# Nanobody replacements against a Rap1a immunity protein domain

A phenylalanine sat on one of the target's helices, about a turn away from a glutamate and an arginine, putting an aromatic ring beside opposite charges. The target was a Rap1a immunity protein domain-containing protein from Phenylobacterium, and the binder was a 125-residue nanobody.

Target sequence: MLWLMALTVVTALPPPVPTHPGFVDAAQLAAICSADGPEAEGPRALCLGYVTGAVDQLLARVPGRRPATVCPPADLTPKAAVDAVMRYARFAATGKGIGAADFVRFALERAYPCPVDRSRR

Starting nanobody: DVQLVESGGGLVQPGGSLRLSCAASGRTSSIYIMGWFRQAPGKEREFVVAIFGGDQTIDAVSLEGRFTISRDNAKNTVYLQINSLRPEDTAVYYCASSDDEGNSLFFDAEDYDYWGQGTLVTVSS

Folding the sequences together gives this model.
Amino acid sequence: MLWLMALTVVTALPPPVPTHPGFVDAAQLAAICSADGPEAEGPRALCLGYVTGAVDQLLARVPGRRPATVCPPADLTPKAAVDAVMRYARFAATGKGIGAADFVRFALERAYPCPVDRSRR
Amino acid sequence: DVQLVESGGGLVQPGGSLRLSCAASGRTSSIYIMGWFRQAPGKEREFVVAIFGGDQTIDAVSLEGRFTISRDNAKNTVYLQINSLRPEDTAVYYCASSDDEGNSLFFDAEDYDYWGQGTLVTVSS
């Protein structure tokens, strides 16, 4: 007495957990990194701290991740990383929904690309 | 594979507006980035705007925010809204796509995998 059809329920993956949008967006980062004049010390310190933190996280190893997309020199300085962010900002305006951490990644990927992966061609 | 078909080009007057469409077909679920480029006569192809990661956008600083990209996922279509048209906006407009999530070189045409044939926009003076 086995007339039960095997109902294969294809369970969808859990819905994406809503993510925090991040504390700083790309426009805010560009503004604090561009600060000039006598009151610029505070904003420039924030810029340096944010960029170096974002780069440290970007370079951290994550098991099971895709290959690295940023290949900086071993002697990369915090100033050089900020300079890369500022150079990128001169050519790309930020639109909607770009967080500052992603903007830092984009800038570093342009300034310090990894060697071309032939499997991507 | 992915096919991209642009439409909506034509002749417009300065100060006018135009909306271009790019319909995607084929393996559209793999698309991560959709972008617009343009090539004016005698010039190199240049980046205009891109949409990625769902709703994130990035545009060329030189275009002064006059170019806006949007997406209709139900139709697998992206749109380029061009406002305050100028004679220097005369160009062939190309839609392009990339599957690569790690691609951050949005304004480098060589990083896009698929291209449409282009649609001509002419702004008369």

Every structure and binding effect described here was computed, not measured. Each step modified the template, meaning the best design so far. Numbering is sequential along each chain and follows no antibody scheme. Replacements were always in the binder, and target residues are marked as such.

## The CDR2 and CDR3 loops

Step 1 put proline in place of Phe52 in CDR2, with isoleucine in place of Phe107 and glutamate in place of Asp108 in CDR3. The starting design had no reliable pose from which to read contacts. The replacements appeared to impair predicted binding. The variant could not be placed reliably either, leaving the loss unexplained and the starting design as the template.

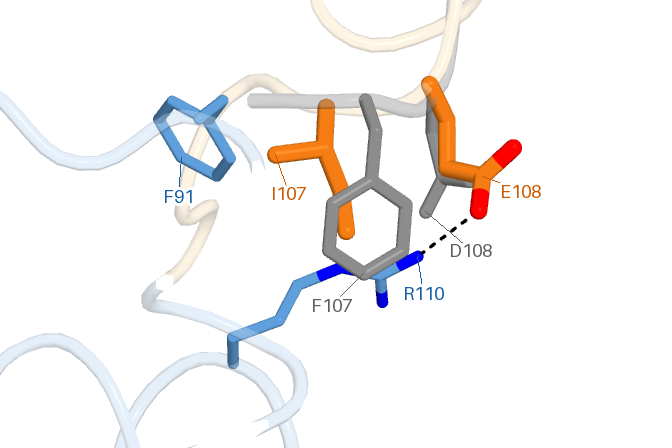
Isoleucine in place of Phe107 and glutamate in place of Asp108 near target Phe91 and Arg110, the old binder overlaid on the new pose (old side chains gray, new orange, target residues blue). Only one of the repeated predictions is pictured each time, with dashes for its possible hydrogen bonds; the text goes by what most predictions agree on, which may be fewer bonds.

Step 2 put phenylalanine in place of Asp59 in CDR2, with leucine in place of Asp100 and arginine in place of Asn103 in CDR3. Their earlier contacts were likewise unknown. The computed binding call was an improvement, and this became the template. A defined pose emerged: Phe59 formed a backbone hydrogen bond with target strand residue Ala93 and rested against target Gly95. Arg103 grazed target Glu109 and Val116, while Leu100 found no lasting partner. An uncharged ring may have suited the strand better than aspartate, though its contribution was not isolated.

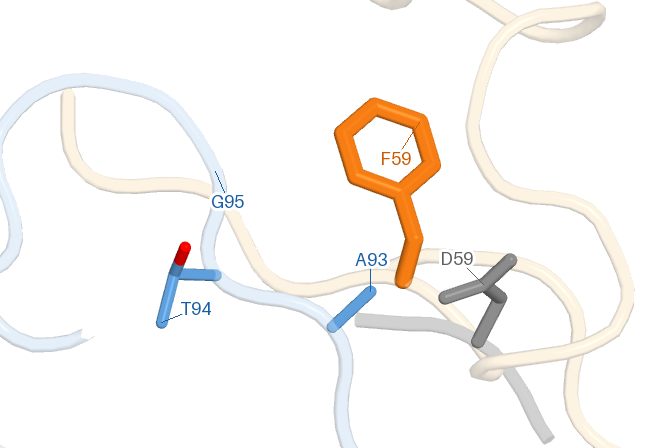
Phenylalanine in place of Asp59, with target Ala93, Thr94 and Gly95.

Step 3 put tyrosine in place of Phe52, proline in place of Ile58 and proline in place of Leu105. Phe52 had touched target Ile98 and Phe106, Ile58 target Tyr88 and Ala92, and Leu105 target Arg110. Predicted affinity was logged as much worse, and no dependable pose remained. Proline lacks a backbone NH and fits extended strands poorly, so at 58 it may have disrupted the pairing beside it.

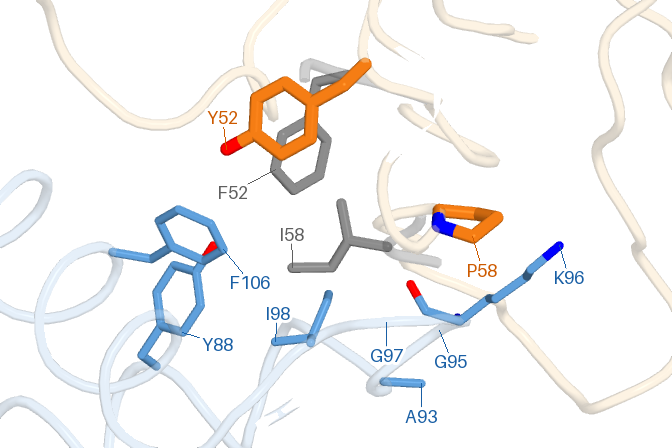
Proline in place of Ile58 and tyrosine in place of Phe52, overlaid on the earlier pose near target Tyr88, Ile98 and Phe106.

Step 4 put alanine in place of Asp55, aspartate in place of Leu100 and arginine in place of Gly102. Asp55 had lain against target Lys96, Leu100 had no steady partner, and Gly102 had brushed target Thr69 and Glu109. Through these replacements, modelled affinity fell sharply. The pose became uncertain, perhaps because arginine crowded a space suited to glycine, or because a favorable charge beside the lysine was gone.

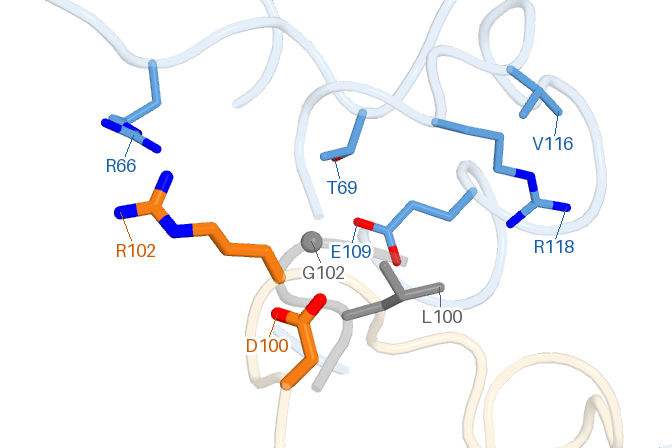
Arginine in place of Gly102 and aspartate in place of Leu100, with target Arg66, Thr69 and Glu109.

## CDR2 along the target strand

Step 5 put methionine in place of Thr57, aspartate in place of Leu100 and aspartate in place of Glu101. Thr57 had hydrogen-bonded to the backbone of target Gly95 and Lys96, Glu101 had a salt bridge to target Arg66, and Leu100 was unengaged. The set appeared to improve predicted binding greatly and became the template.

The pose shifted. Met57 kept the backbone bond to target Gly95, and neither aspartate held a contact. Ile58 gained target Thr94, Phe59 moved its packing from target Gly95 to Ala93, and Arg103 settled on target Thr69. Ser104 lost a hydrogen bond to target Glu109, and Phe107 left target Arg110. Better seating along the strand plausibly outweighed the lost polar contacts.

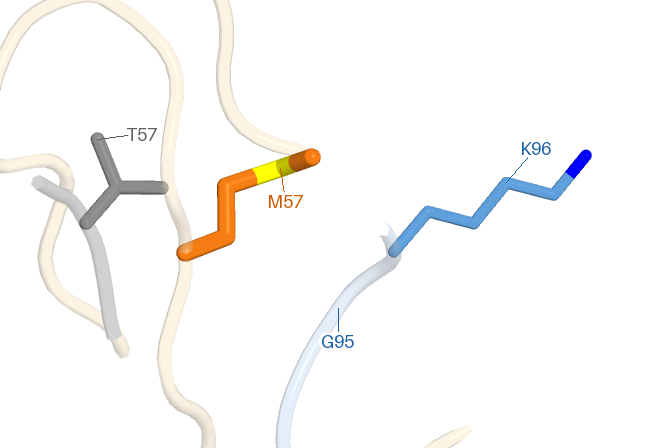
Methionine in place of Thr57, with target Gly95 and Lys96.

Step 6 put tyrosine in place of Phe52, threonine in place of Met57 and aspartate in place of Phe59. Phe52 had touched target Ile98 and Phe106, while Met57 and Phe59 had paired with target Gly95 and Ala93. The computed call was much weaker binding than the template's. Tyr52 kept the same partners and the backbone bonds survived, but Asp59 no longer packed against target Ala93. Backbone pairing alone was apparently not enough.

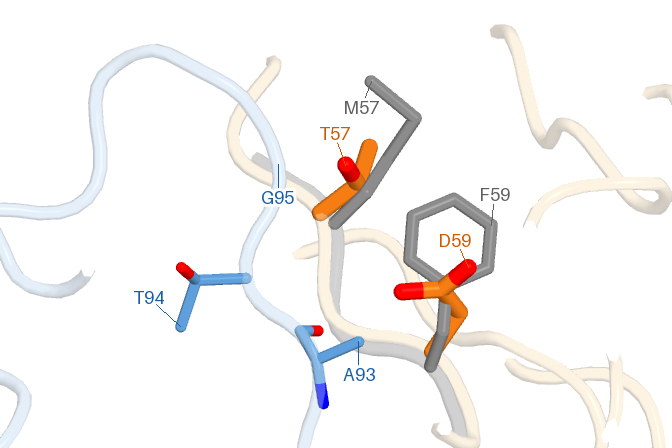
Aspartate in place of Phe59 and threonine in place of Met57, with target Ala93, Thr94 and Gly95.

## CDR3 against the target helices

Step 7 put glutamate in place of Leu105, glycine in place of the binder's Phe106 and methionine in place of Phe107. On the target, these had respectively touched Glu109, Phe106, and the patch of Tyr88, Phe91 and Ala92. Expected affinity was logged as far worse, with no trustworthy pose. The likely costs were lost hydrophobic bulk and an acid facing target Glu109.

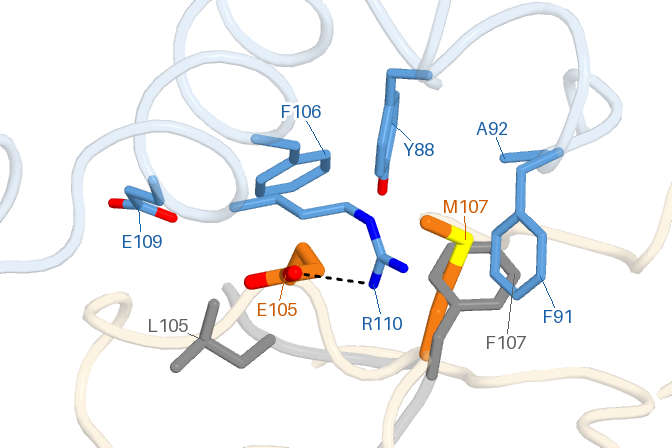
Methionine in place of Phe107 and glutamate in place of Leu105, with target Tyr88, Phe91 and Glu109.

Step 8 put valine in place of Phe59, tryptophan in place of Arg103 and arginine in place of the binder's Phe106. Their respective target partners had been Ala93, Thr69 and Phe106. With the binder so modified, predicted affinity fell steeply, and its placement was unresolved. Burying a charge at 106 may have been costly, although both loops had changed at once.

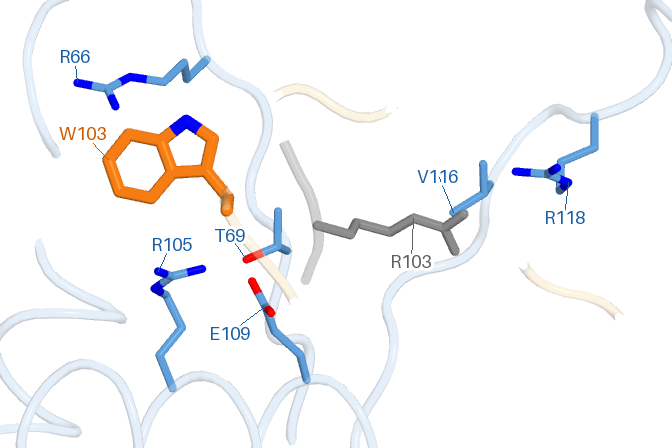
Tryptophan in place of Arg103, overlaid on the earlier pose near target Thr69, Glu109 and Val116.

## The strand and its flanking contacts

Step 9 put asparagine in place of Arg27 in CDR1, methionine in place of Phe59 and serine in place of Asp101. Only Phe59 had a steady partner, target Ala93. These replacements appeared to impair modelled binding severely. Met59 kept the backbone bond but lost the packing, again suggesting that the ring mattered. Contacts from Ile58, Ser104 and Leu105 to target Thr94, Arg105 and Glu109, respectively, also disappeared. Ser104 bonded to target Glu109, Phe107 reached target Arg110 and Ser101 grazed target Arg120, evidently without compensating.

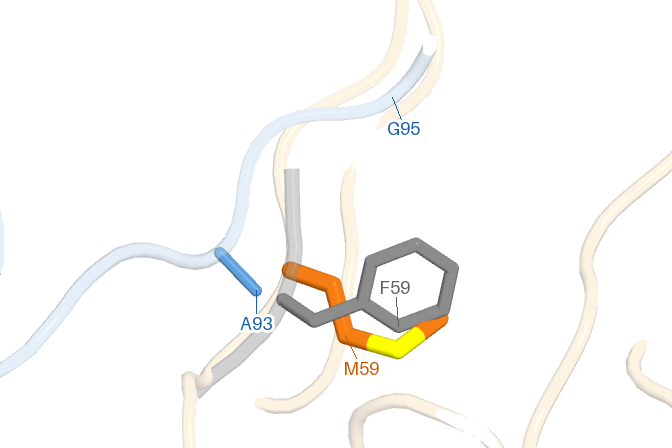
Methionine in place of Phe59, with target Ala93 and Gly95.

Step 10 put glutamine in place of Ile58, histidine in place of Phe59, tyrosine in place of Leu105 and tyrosine in place of Asp113. Ile58 had touched target Tyr88, Ala92 and Thr94, Phe59 target Ala93, and Leu105 target Glu109; Asp113 was unengaged. The predicted binding call was a large weakening, and no clear pose was found. More polar side chains at 58 and 59 probably suited this largely nonpolar surface poorly.

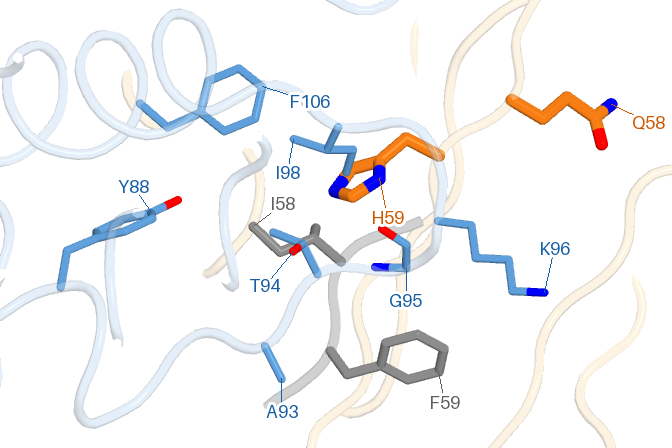
Histidine in place of Phe59 and glutamine in place of Ile58, overlaid on the earlier pose near target Tyr88, Ala93 and Thr94.

Step 11 put tyrosine in place of Arg103, asparagine in place of Ser104 and leucine in place of the binder's Phe106. Arg103 had rested on target Thr69. The other two had touched target Phe106, with Ser104 also hydrogen-bonding to target Arg105 and, through its backbone, Glu109. Computed affinity was logged as much worse, and the pose was indeterminate. Asparagine may have been too large for serine's niche, but no replacement could be blamed individually.

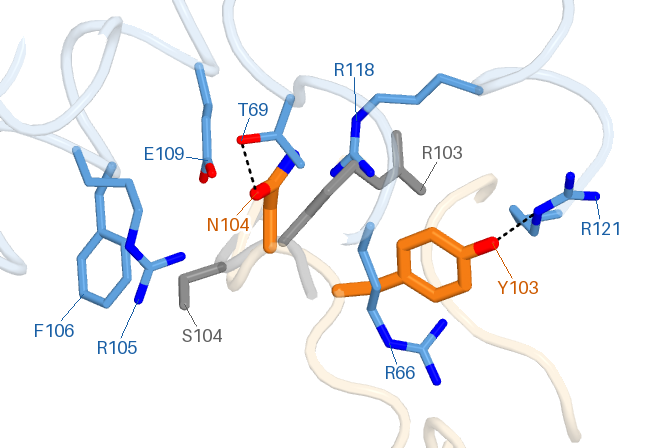
Tyrosine in place of Arg103 and asparagine in place of Ser104, with target Thr69, Arg105, Phe106 and Glu109.

Step 12 put tyrosine in place of Phe52, threonine in place of Met57 and proline in place of Phe107. Phe52 had met target Ile98 and Phe106, Met57 target Gly95, and Phe107 target Tyr88, Phe91 and Ala92. Through these changes, expected affinity dropped heavily, and the pose lost definition. Tyr52 and Thr57 had allowed a pose in step 6, so proline distorting CDR3 was a reasonable suspect.

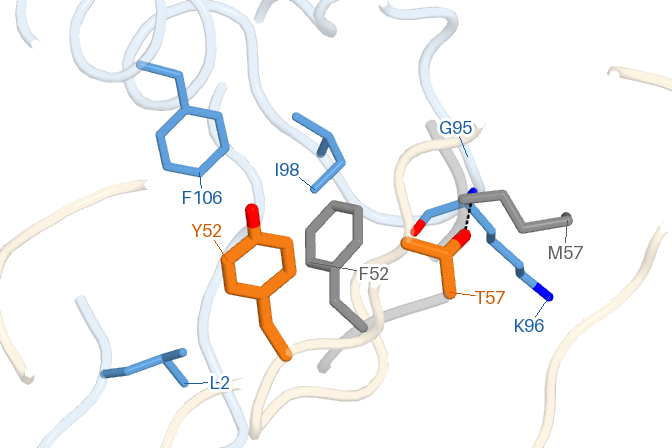
Threonine in place of Met57 and tyrosine in place of Phe52, with target Gly95, Ile98 and Phe106.

## The charged rim

Step 13 put valine in place of Asp100, asparagine in place of Asp101 and glutamate in place of Asp113. None of these CDR3 residues had steadily touched the target. The set appeared to impair predicted binding greatly. Asn101 brushed target Arg66, Glu113 brushed target Arg121, and Phe107 gained target Arg110. Ser104 lost its bond to target Arg105, and Leu105 left target Glu109. The aspartates may have acted indirectly, by shaping the loop or complementing nearby target arginines.

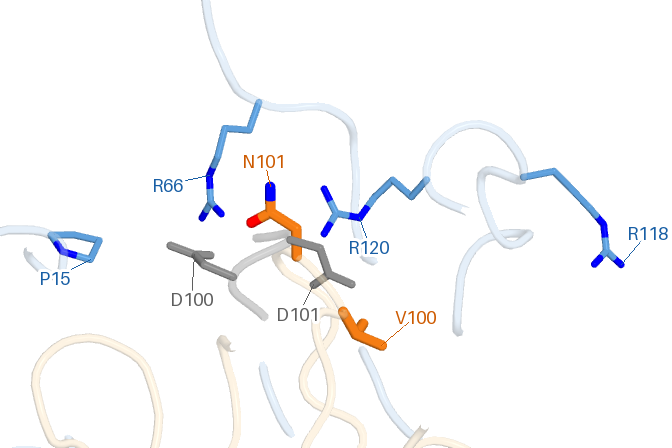
Asparagine in place of Asp101 and valine in place of Asp100, with target Arg66, Arg118 and Arg120.

Step 14 put isoleucine in place of Arg27, histidine in place of Gln56, leucine in place of Arg103 and arginine in place of Asp111. Gln56 had bonded to the backbone of target Gly97 and touched target Ile98, Arg103 had met target Thr69, and the others were unengaged. The modelled call was far weaker binding. In a shifted pose, His56 kept only the packing, Leu103 had no partner, and Arg111 approached target Arg120. Val61 and Phe107 gained packing, but Asp108 lost its salt bridge to target Arg110 and Ser104 its backbone bond to target Glu109. Repulsion and lost polar contacts probably both contributed.

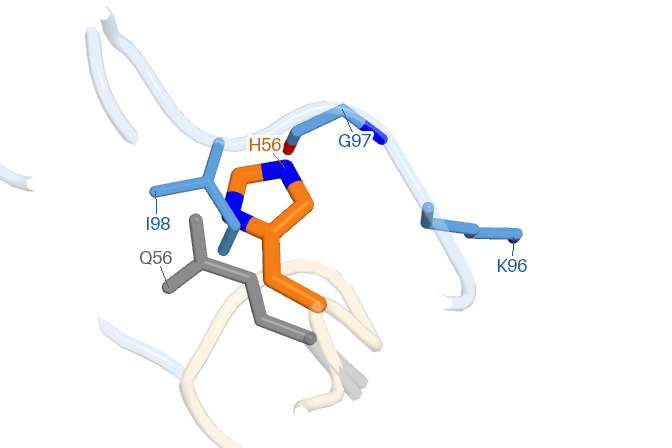
Histidine in place of Gln56, with target Lys96, Gly97 and Ile98.

## The aromatic patch

Step 15 put histidine in place of Ser98, leucine in place of the binder's Phe106, valine in place of Phe107 and glycine in place of Asp111. Position 106 had touched target Phe106, and 107 target Tyr88, Phe91 and Ala92; the others had no lasting contact. Predicted affinity was logged as improved, and this design succeeded step 5 as the template.

Leu106 kept its partner, while Val107 exchanged target Ala92 for Arg110. His98 and Gly111 were unengaged, and Phe59 lost its packing on target Ala93. Framework residues Phe47 and Val61 gained target Phe91 and Arg90, respectively, so smaller CDR3 side chains may have let the framework approach. Leu106 had also been present in step 11, which suggested that its companions caused that loss.

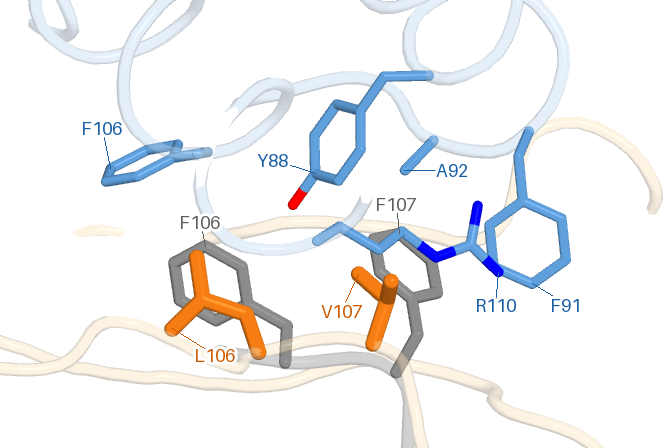
Valine in place of Phe107 and leucine in place of binder Phe106, with target Tyr88, Phe91, Phe106 and Arg110.

Step 16 put glycine in place of Arg103, isoleucine in place of Leu106 and isoleucine in place of Val107. Arg103 had lain on target Thr69 and Val116, near the like charge of target Arg118. Leu106 had touched target Phe106, and Val107 target Tyr88, Phe91 and Arg110. With these replacements, computed affinity fell, and the template stood. Gly103 only skimmed target Thr69 and Glu109, Ile106 kept its partner, and Ile107 traded target Phe91 for Ala92. Phe47 also left target Phe91, and Ile58 moved from target Tyr88 and Thr94 to Ile98 and Phe106. Lost packing at 103 and around target Phe91 was a plausible cause.

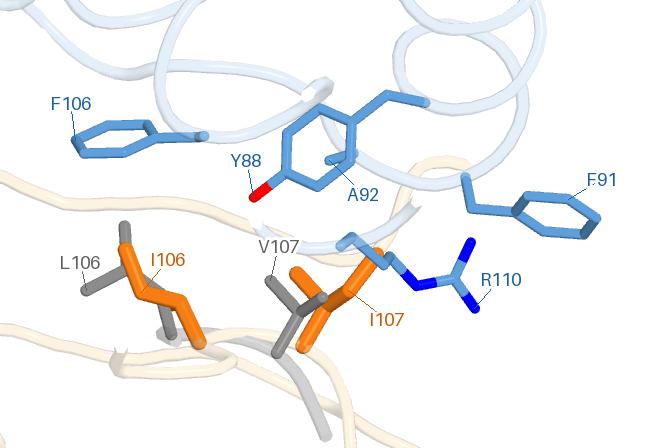
Isoleucine in place of both Val107 and Leu106, with target Tyr88, Phe91, Phe106 and Arg110.

## The whole interface

The best design came from step 15 and was predicted to bind far better than the start, with a confidently modelled interface. It carried Phe59 and Arg103 from step 2, Met57 and Asp101 from step 5, and His98, Leu106, Val107 and Gly111 from step 15.

Final nanobody: DVQLVESGGGLVQPGGSLRLSCAASGRTSSIYIMGWFRQAPGKEREFVVAIFGGDQMIFAVSLEGRFTISRDNAKNTVYLQINSLRPEDTAVYYCASHDDDGRSLLVDAEGYDYWGQGTLVTVSS

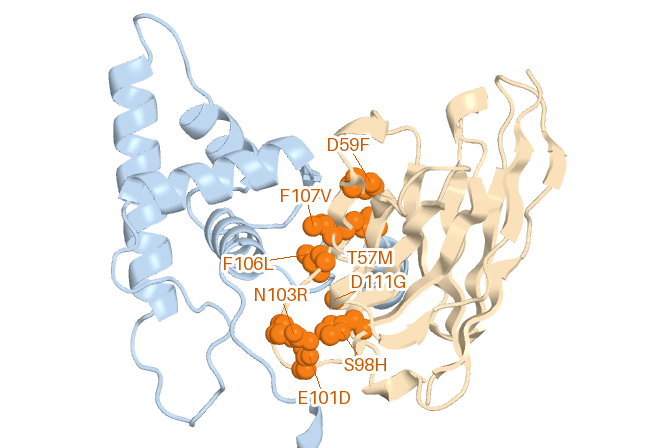
The final complex, with the target pale blue, the binder pale orange and side chains that differ from the start as orange spheres.

Because replacements always came in groups, preferences at single positions remained inferences. The predictions favored backbone pairing from binder 57, 59 and 61 to target Gly95, Ala93 and Phe91, supported by nonpolar side chains: methionine at 57, isoleucine at 58, phenylalanine at 59 and valine at 61. Alongside these, Phe52 covered target Ile98 and Phe106, and Phe47 met target Phe91.

In CDR3, they favored arginine's long side chain at 103, a small hydrogen-bonding serine at 104, leucines at 105 and 106, a compact valine at 107, and aspartate at 108 opposite target Arg110. They disfavored designs with proline in the contact segments, polar or charged residues at the hydrophobic positions, or added arginine at 102 or 111 near the target's arginine-rich rim.